The target was a plastocyanin-like domain-containing protein from Rhodococcus.

Target sequence: MTNTEPWAVSIDGGKFRFTNATDERAVMVTLQGVGSDYQDAVPAPVNPGESFAVKITGGAGVRINWTTLPTRHHTWVYTR

Starting antibody Fv, numbered sequentially along each chain: VH: QVQLQESGAEVMKPGASVKISCKATGYTDDDAIDEWVKQRPGHGLEWIGEIYPITGSTYYNEKFKGKATFTADTSSNTAYMQLSSLTSEDSAVYYCARGDDLDIYWGQGTTLTVSS VL: DIELTQSPATLSVTPGDSVSLSCRASQSVEEYLHWYQQKSHESPRLLIKYASELESGIPSRFSGSGSGTDFTLSINSVETEDFGMYFCQQNAYPPKTFGGGTKLEIK

Predicted complex (target, then binder):
Amino acid sequence: MTNTEPWAVSIDGGKFRFTNATDERAVMVTLQGVGSDYQDAVPAPVNPGESFAVKITGGAGVRINWTTLPTRHHTWVYTR
Amino acid sequence: QVQLQESGAEVMKPGASVKISCKATGYTDDDAIDEWVKQRPGHGLEWIGEIYPITGSTYYNEKFKGKATFTADTSSNTAYMQLSSLTSEDSAVYYCARGDDLDIYWGQGTTLTVSS
Amino acid sequence: DIELTQSPATLSVTPGDSVSLSCRASQSVEEYLHWYQQKSHESPRLLIKYASELESGIPSRFSGSGSGTDFTLSINSVETEDFGMYFCQQNAYPPKTFGGGTKLEIK
């Protein structure tokens, strides 16, 4: 059995890079720090296989929230 | 039928804090998202941000980060927005809205007046 | 932030007229645009979701079209209950933003 996480994580020049590992386009992609006031957002849709990079400030990780059509909401936690 | 009932109008002094409630009645989806919107004459409608009640996860419009704080009580189906360090710029009507797979519902609005 | 520009600011019509309201986004929001009606002293009422999907319970004289940056709300044969404010809202990415509104008023 493969436990497929919705985001693949890598390090990119002092930032964390998240790649959409699903087969659905993600919109309204927001990030909230786990145990911090950190907040960020991706200003464009993230298609399958595309990525974004963020500098996570503080906390134990980040929660990523996103929407797929028609209005399915998703959440996922990355722990540092 | 889903209805959102906001708490009543508030008159507050500068520097105070206020907590506005938004209670949902009727059937709602557990995955619904609660949103807050500010409306002032001359400034239109401004999205303050959102909260996912099940996870407590929030996203704030940068303009309101530090001003607004969202919480939710899933046992009472009530969302809350606290506004801190009130100024006259915070005088407005505040709406809550709840979106799910089926529809988007709006509260009746809460009028906040901040006066010295 | 994505800026939504609505035009005209005010539209004066007689009941029975057909009208079109414009919403233009500063960058593509694809189909992630909603239309709202707001009457005086009332909360917003959703009319059209995702650019063109008529909300349940909304009269069929309302329709929406467009994608990307240019969107239109059409009202065929305006009725007296249709007068009020109309706002577009983008939901493609945060912060969600609203247009400045079009006031539909009786001539």
């Amino acid at each position: 059995m493969t436990n497929t996480e919705p985001w693949a994580v890598s390090i990119d020049g002092g930032k964390f890079r998240f790649t959409n590992a699903t087969d659905e386009r993600a919109v309204m992609v927001t990030l909230q720090g786990v145990g911090s006031d950190y907040q960020d957002a991706v200003p464009a849709p993230v298609n399958p296989g595309e990525s974004f990079a963020v500098k996570i400030t503080g906390g134990a990780g980040v929660r990523i929230n996103w929407t797929t059509l028609p209005t399915r909401h998703h959440t996922w936690v990355y722990t540092r | 039928q889903v209805q959102l009932q906001e708490s009543g109008a508030e008159v507050m002094k500068p520097g105070a804090s206020v907590k506005i409630s938004c209670k949902a009645t009727g059937y709602t989806d557990d995955d619904a998202i609660d949103e807050w919107v500010k409306q002032r004459p001359g400034h239109g409608l401004e999205w303050i941000g959102e909260i996912y009640p099940i996870t407590g996860s929030t996203y704030y419009n940068e303009k309101f980060k530090g001003k607004a704080t969202f919480t939710a009580d899933t046992s009472s189906n009530t969302a809350y927005m606290q506004l801190s360090s009130l100024t006259s710029e915070d005088s407005a009507v505040y709406y809550c809205a709840r979106g799910d797979d089926l529809d988007i519902y709006w509260g009746q609005g809460t009028t906040l007046t901040v006066s010295s | 932030d994505i800026e939504l520009t609505q035009s005209p600011a005010t539209l004066s019509v007689t009941p029975g007229d057909s009208v079109s309201l414009s919403c233009r986004a500063s960058q593509s929001v694809e189909e992630y645009l909603h239309w709202y009606q707001q009457k005086s002293h009332e909360s917003p009422r959703l009319l059209i979701k995702y650019a063109s999907e008529l909300e349940s319970g909304i009269p069929s004289r309302f329709s929406g079209s467009g994608s990307g940056t240019d969107f239109t709300l059409s009202i065929n044969s305006v009725e007296t209950e249709d007068f009020g404010m109309y706002f577009c809202q983008q939901n493609a990415y945060p912060p969600k933003t609203f247009g400045g509104g079009t006031k539909l008023e009786i001539k």

All structures were computed, and every statement about binding is a prediction drawn from a modeled interface, not a measurement.

The first mutant carried heavy-chain Y52D, in CDR-H2, where the tyrosine lay against target N65. Its predicted binding matched that of the starting design, which remained the incumbent. The aspartate gave up the N65 contact and formed a hydrogen bond with target H73. A polar bond may have roughly compensated for the lost ring.

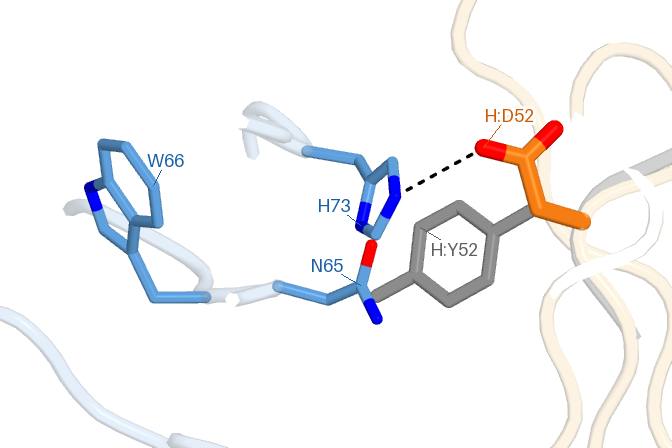
Heavy-chain Y52D beside target N65, W66 and H73, with the old side chain in gray, the new one in orange and target residues in blue. These views use one predicted model apiece and draw its polar contacts as dashes; the discussion ignores those that don't recur across predictions.

Light-chain A92L enlarged a CDR-L3 alanine whose backbone was hydrogen-bonded to that of target M28. This mutant was predicted to bind better and became the incumbent. The leucine kept the backbone bond and reached target V27 and P45. Covering these nonpolar residues probably outweighed the loss of two links to target R25, a salt bridge from light-chain E31 and a hydrogen bond from light-chain Y32.

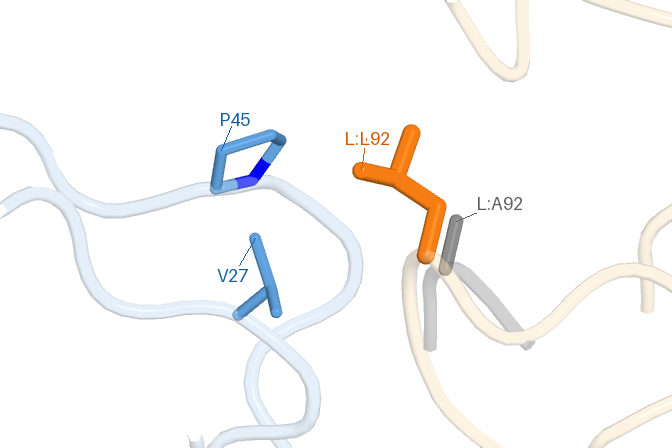
Light-chain A92L with target V27 and P45.

In CDR-L2, light-chain Y50F removed the hydroxyl from a tyrosine resting on target L69. Predicted binding was essentially unchanged, and the mutation was not retained. The ring now met target T71 instead, apparently exchanging one contact on this loop for another of similar value.

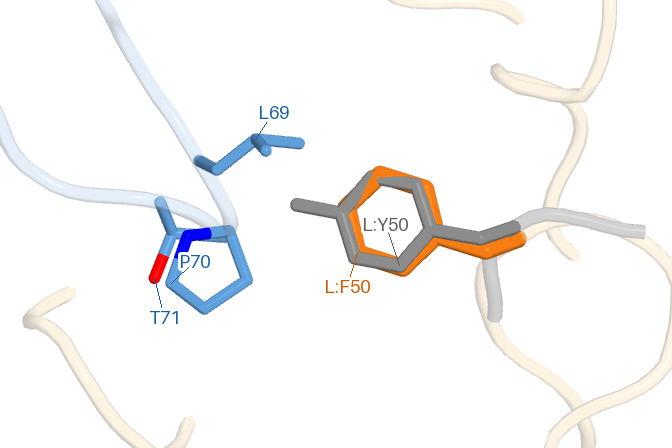
Light-chain Y50F with target L69, P70 and T71.

Heavy-chain I33V shortened a CDR-H1 side chain in contact with target H73. Better binding was predicted, and the mutation was kept. Valine still touched H73, while heavy-chain D101 gained packing and a salt bridge with target R72, and light-chain Y50 met target P70. The smaller residue may have let the neighboring loops settle closer to the target.

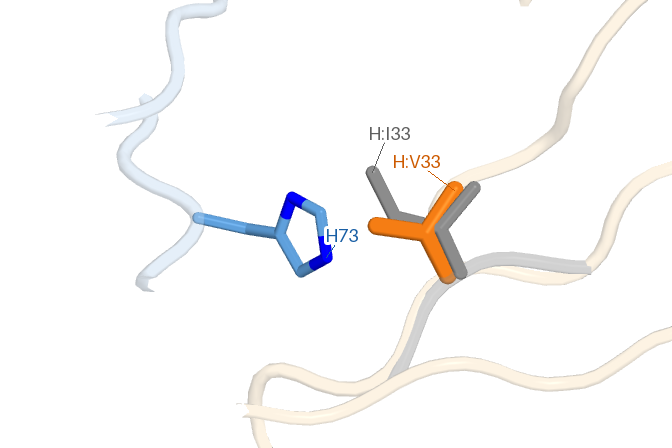
Heavy-chain I33V with target H73.

Heavy-chain G99Q placed a side chain on a CDR-H3 glycine that only grazed target H73. The mutant was predicted to bind better than the incumbent and replaced it. Glutamine lay against target T71, plausibly filling vacant space with a group suited to polar surroundings. The gain came although heavy-chain D101 lost its salt bridge to target R72 and heavy-chain W47 lost contact with target M28.

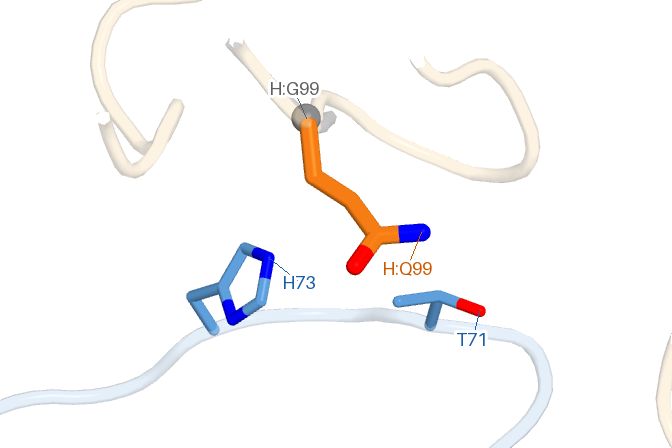
Heavy-chain G99Q with target T71 and H73.

Heavy-chain D101E lengthened a CDR-H3 aspartate that by then had only marginal contact with target P70 and T71. The prediction showed no real difference in binding, so aspartate stayed. Glutamate reached across target P70, T71 and R72 and restored the salt bridge to R72. The cost of ordering a flexible side chain and stripping water from its charge may have offset these additions.

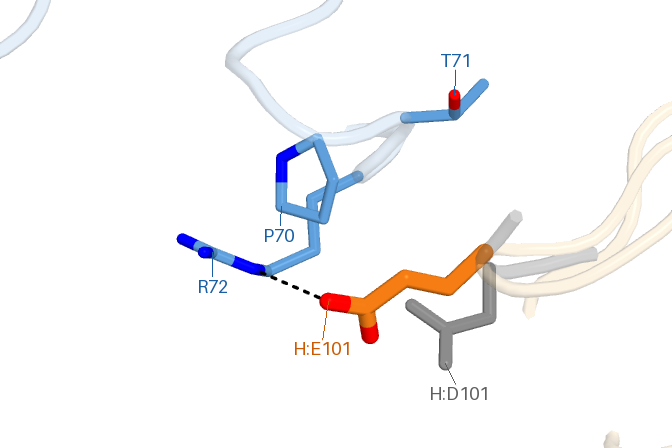
Heavy-chain D101E with target P70, T71 and R72.

Light-chain Y50F was tested again in the current incumbent, where the tyrosine covered target L69 and P70 and made hydrogen bonds to T71 and the P70 backbone. The mutant was predicted to bind about as well and was set aside. Phenylalanine preserved the packing but lost both bonds, while heavy-chain Q99 and the backbone of heavy-chain D100 formed new ones to target T71. The hydroxyl thus seemed dispensable, perhaps because other groups could take over.

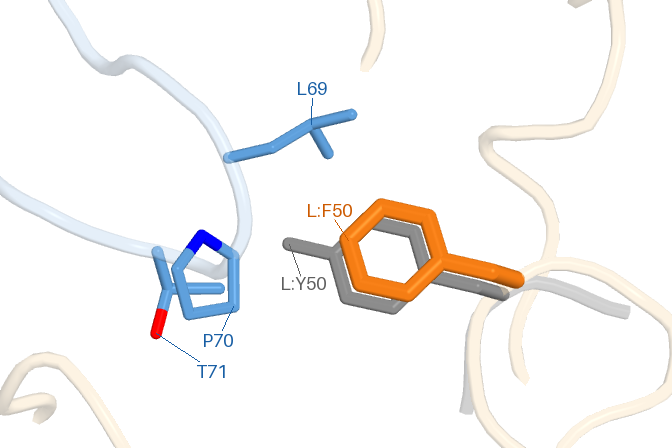
Light-chain Y50F with target L69, P70 and T71.

Light-chain N91L made a CDR-L3 position at the fringe of target V27 and M28 nonpolar. Predicted binding became far worse, and the incumbent stood. Leucine merely brushed M28. Elsewhere, light-chain Y50 lost its contact with target L69 and its hydrogen bond to target T71, and heavy-chain Q99 no longer rested on T71. The asparagine may therefore have mattered for positioning nearby residues.

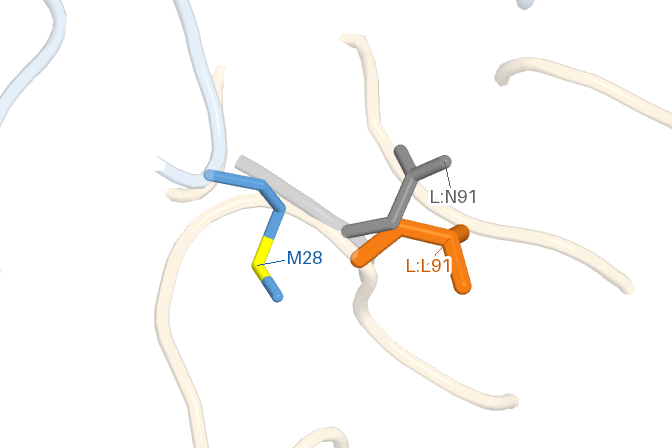
Light-chain N91L with target M28.

Heavy-chain S57G and D101S were introduced together. The CDR-H2 serine had been hydrogen-bonded to target Q32 and N65, whereas the CDR-H3 aspartate lay just at the edge of target P70 and T71. The double mutant was predicted to bind much worse and was discarded. Neither new residue made substantial contact, and both hydrogen bonds from position 57 disappeared. Their loss was a plausible cause, but the effects of the two mutations could not be separated.

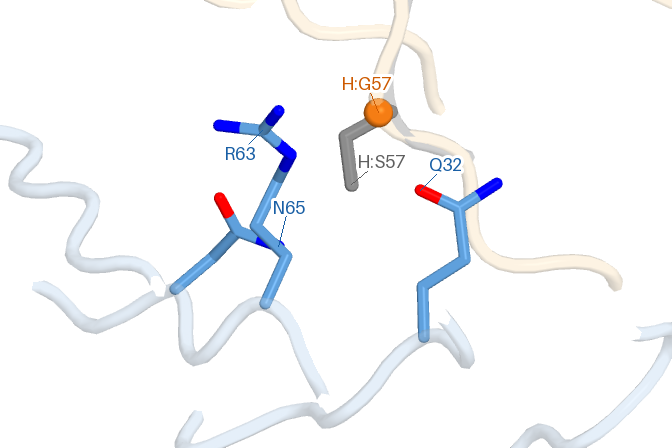
Heavy-chain S57G with target Q32, R63 and N65.

Heavy-chain D31L replaced a CDR-H1 aspartate that scarcely reached target H73. The result was far worse predicted binding, and the mutation was dropped. The complex could not be modeled with confidence, so no new contacts could be assigned. The aspartate's slight contact did not account for an effect of this size.

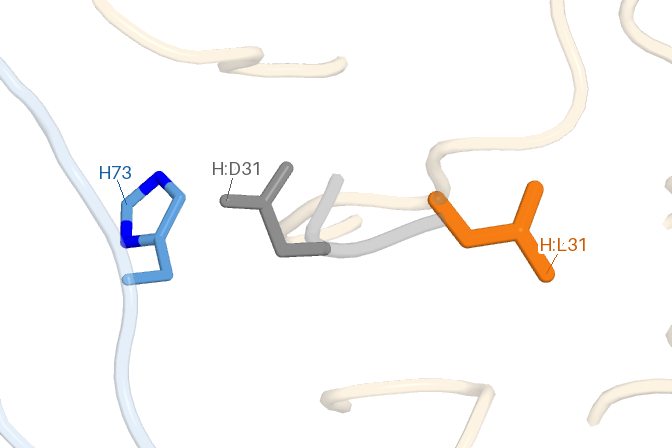
Heavy-chain D31L near target H73, with the mutant overlaid on the earlier design's pose.

Another mutant combined light-chain E30D and Y50F. The CDR-L1 glutamate formed a salt bridge with target R25, and the tyrosine still packed against target L69 and P70, with hydrogen bonds to the P70 backbone and T71. Together the mutations were predicted to improve binding, and both entered the incumbent. Aspartate maintained the salt bridge and phenylalanine the packing. Contacts also appeared between heavy-chain W47 and target M28, the heavy-chain D100 backbone and target T71, and heavy-chain D101 and target P70. Since Y50F alone had been neutral in the same background, the shorter acid probably contributed, perhaps by holding R25 with less flexibility. E30D was not tested alone, however, and may have depended on its partner.

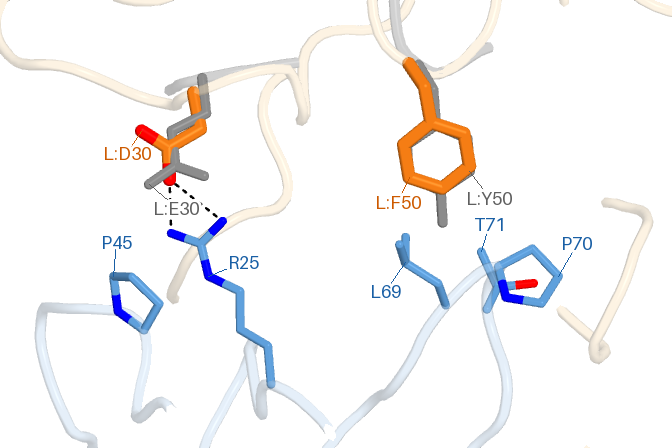
Light-chain E30D and Y50F with target R25, P45, L69, P70 and T71.

Light-chain F50P then removed the aromatic ring lying over target L69 and P70. This mutant was predicted to bind far worse, so phenylalanine remained. Proline hardly reached either residue, and heavy-chain D101 lost its contact with P70 and its backbone-to-backbone bond with target T71. With tyrosine and phenylalanine both tolerated, the ring appeared to be the important feature, although proline may also have distorted CDR-L2.

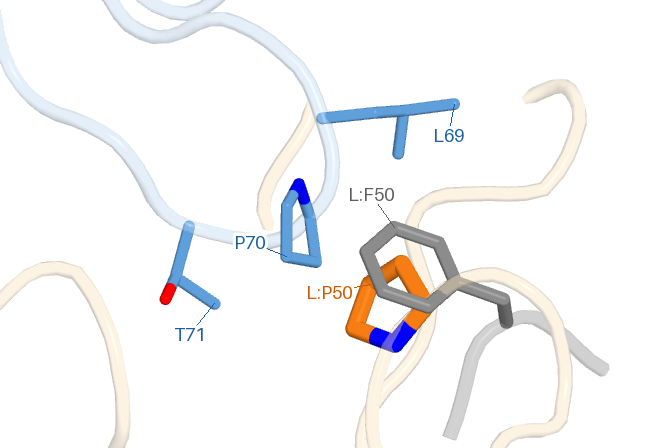
Light-chain F50P with target L69, P70 and T71.

Heavy-chain L102H altered a CDR-H3 leucine at the margin of target P70 and T71. Binding was predicted to stay about level, leaving the incumbent in place. Histidine leaned on P70 and its backbone bonded to T71, but heavy-chain D101 lost its own P70 contact. One residue seemed largely to have taken over from its neighbor.

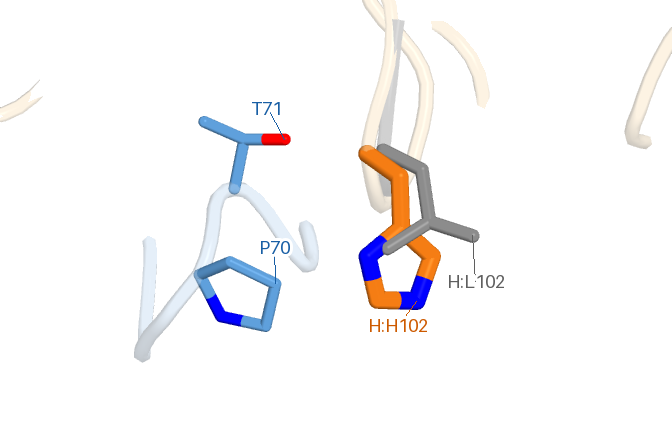
Heavy-chain L102H with target P70 and T71.

Light-chain N91V put a branched, nonpolar side chain in place of the asparagine that skimmed target V27 and M28. Worse binding was predicted, and asparagine was retained. Valine made little contact with M28, while heavy-chain D101 lost its packing against target P70 and its backbone-to-backbone bond with T71. Like leucine, valine disturbed contacts with this target loop from a distance, consistent with a supporting role for the polar amide.

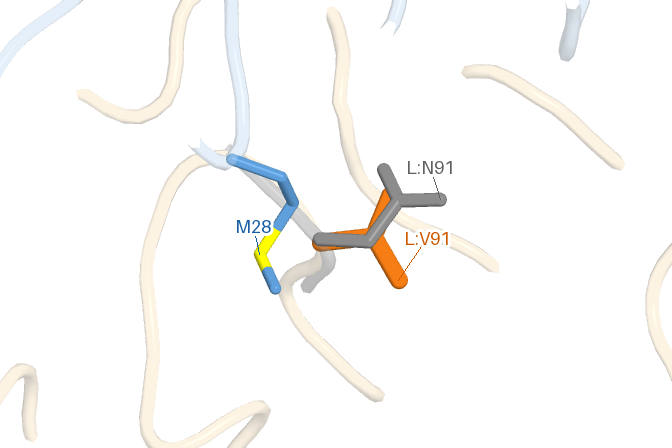
Light-chain N91V with target M28.

Heavy-chain G56V added bulk to a CDR-H2 glycine only loosely adjacent to target Q32. Predicted binding did not shift appreciably, and the mutation was not adopted. Valine was likewise almost out of reach of Q32, suggesting that this position offered little target surface to cover.

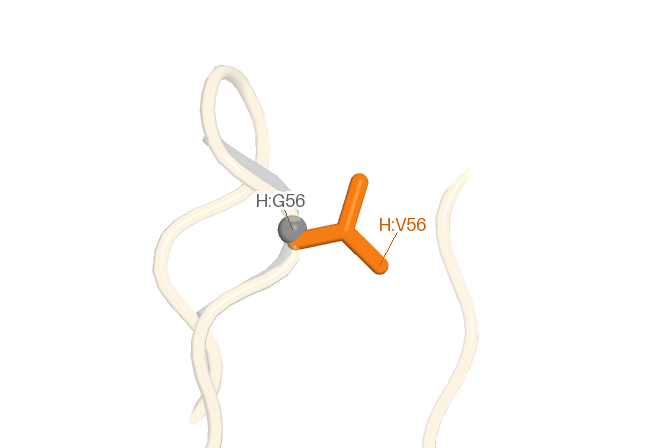
Heavy-chain G56V, with no target residue close enough to be drawn.

The best design overall carried heavy-chain I33V and G99Q and light-chain E30D, Y50F and A92L. It had a confidently modeled interface and was predicted to bind far better than the starting antibody.

Final sequence: VH: QVQLQESGAEVMKPGASVKISCKATGYTDDDAVDEWVKQRPGHGLEWIGEIYPITGSTYYNEKFKGKATFTADTSSNTAYMQLSSLTSEDSAVYYCARQDDLDIYWGQGTTLTVSS VL: DIELTQSPATLSVTPGDSVSLSCRASQSVDEYLHWYQQKSHESPRLLIKFASELESGIPSRFSGSGSGTDFTLSINSVETEDFGMYFCQQNLYPPKTFGGGTKLEIK

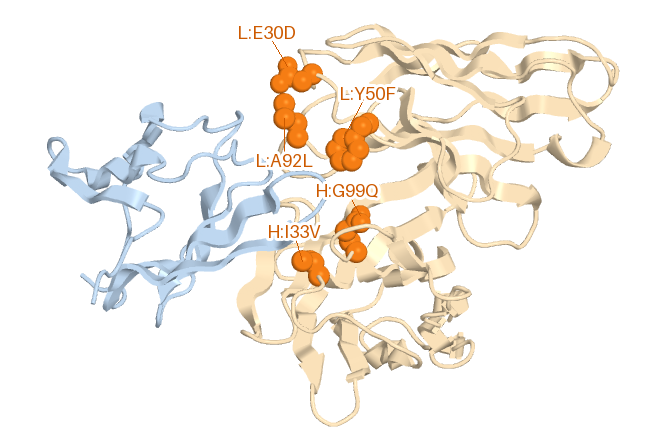
The final complex, with the target in pale blue, the binder in pale orange and side chains that differ from the start as orange spheres.

For this target, the predictions favored nonpolar packing on two patches: leucine at light-chain 92 against target V27 and P45, and an aromatic ring at light-chain 50 over target L69 and P70. Near target T71 and H73, they favored glutamine at heavy-chain 99 and a compact valine at heavy-chain 33. An acid at light-chain 30 paired with target R25, with aspartate preferred at least alongside light-chain F50. The rest of the modeled interface included hydrogen bonds from heavy-chain S57 and T58 to target Q32, heavy-chain Y59 against target T30, Q39 and A41, and light-chain CDR-L3 around target M28. Extra contacts from heavy-chain 101 or 102 brought no predicted gain. The predictions disfavored proline at light-chain 50 and the combined truncation of heavy-chain S57 and D101. They also disfavored the nonpolar replacements tried at light-chain N91 and heavy-chain D31, although both residues had little direct contact with the target.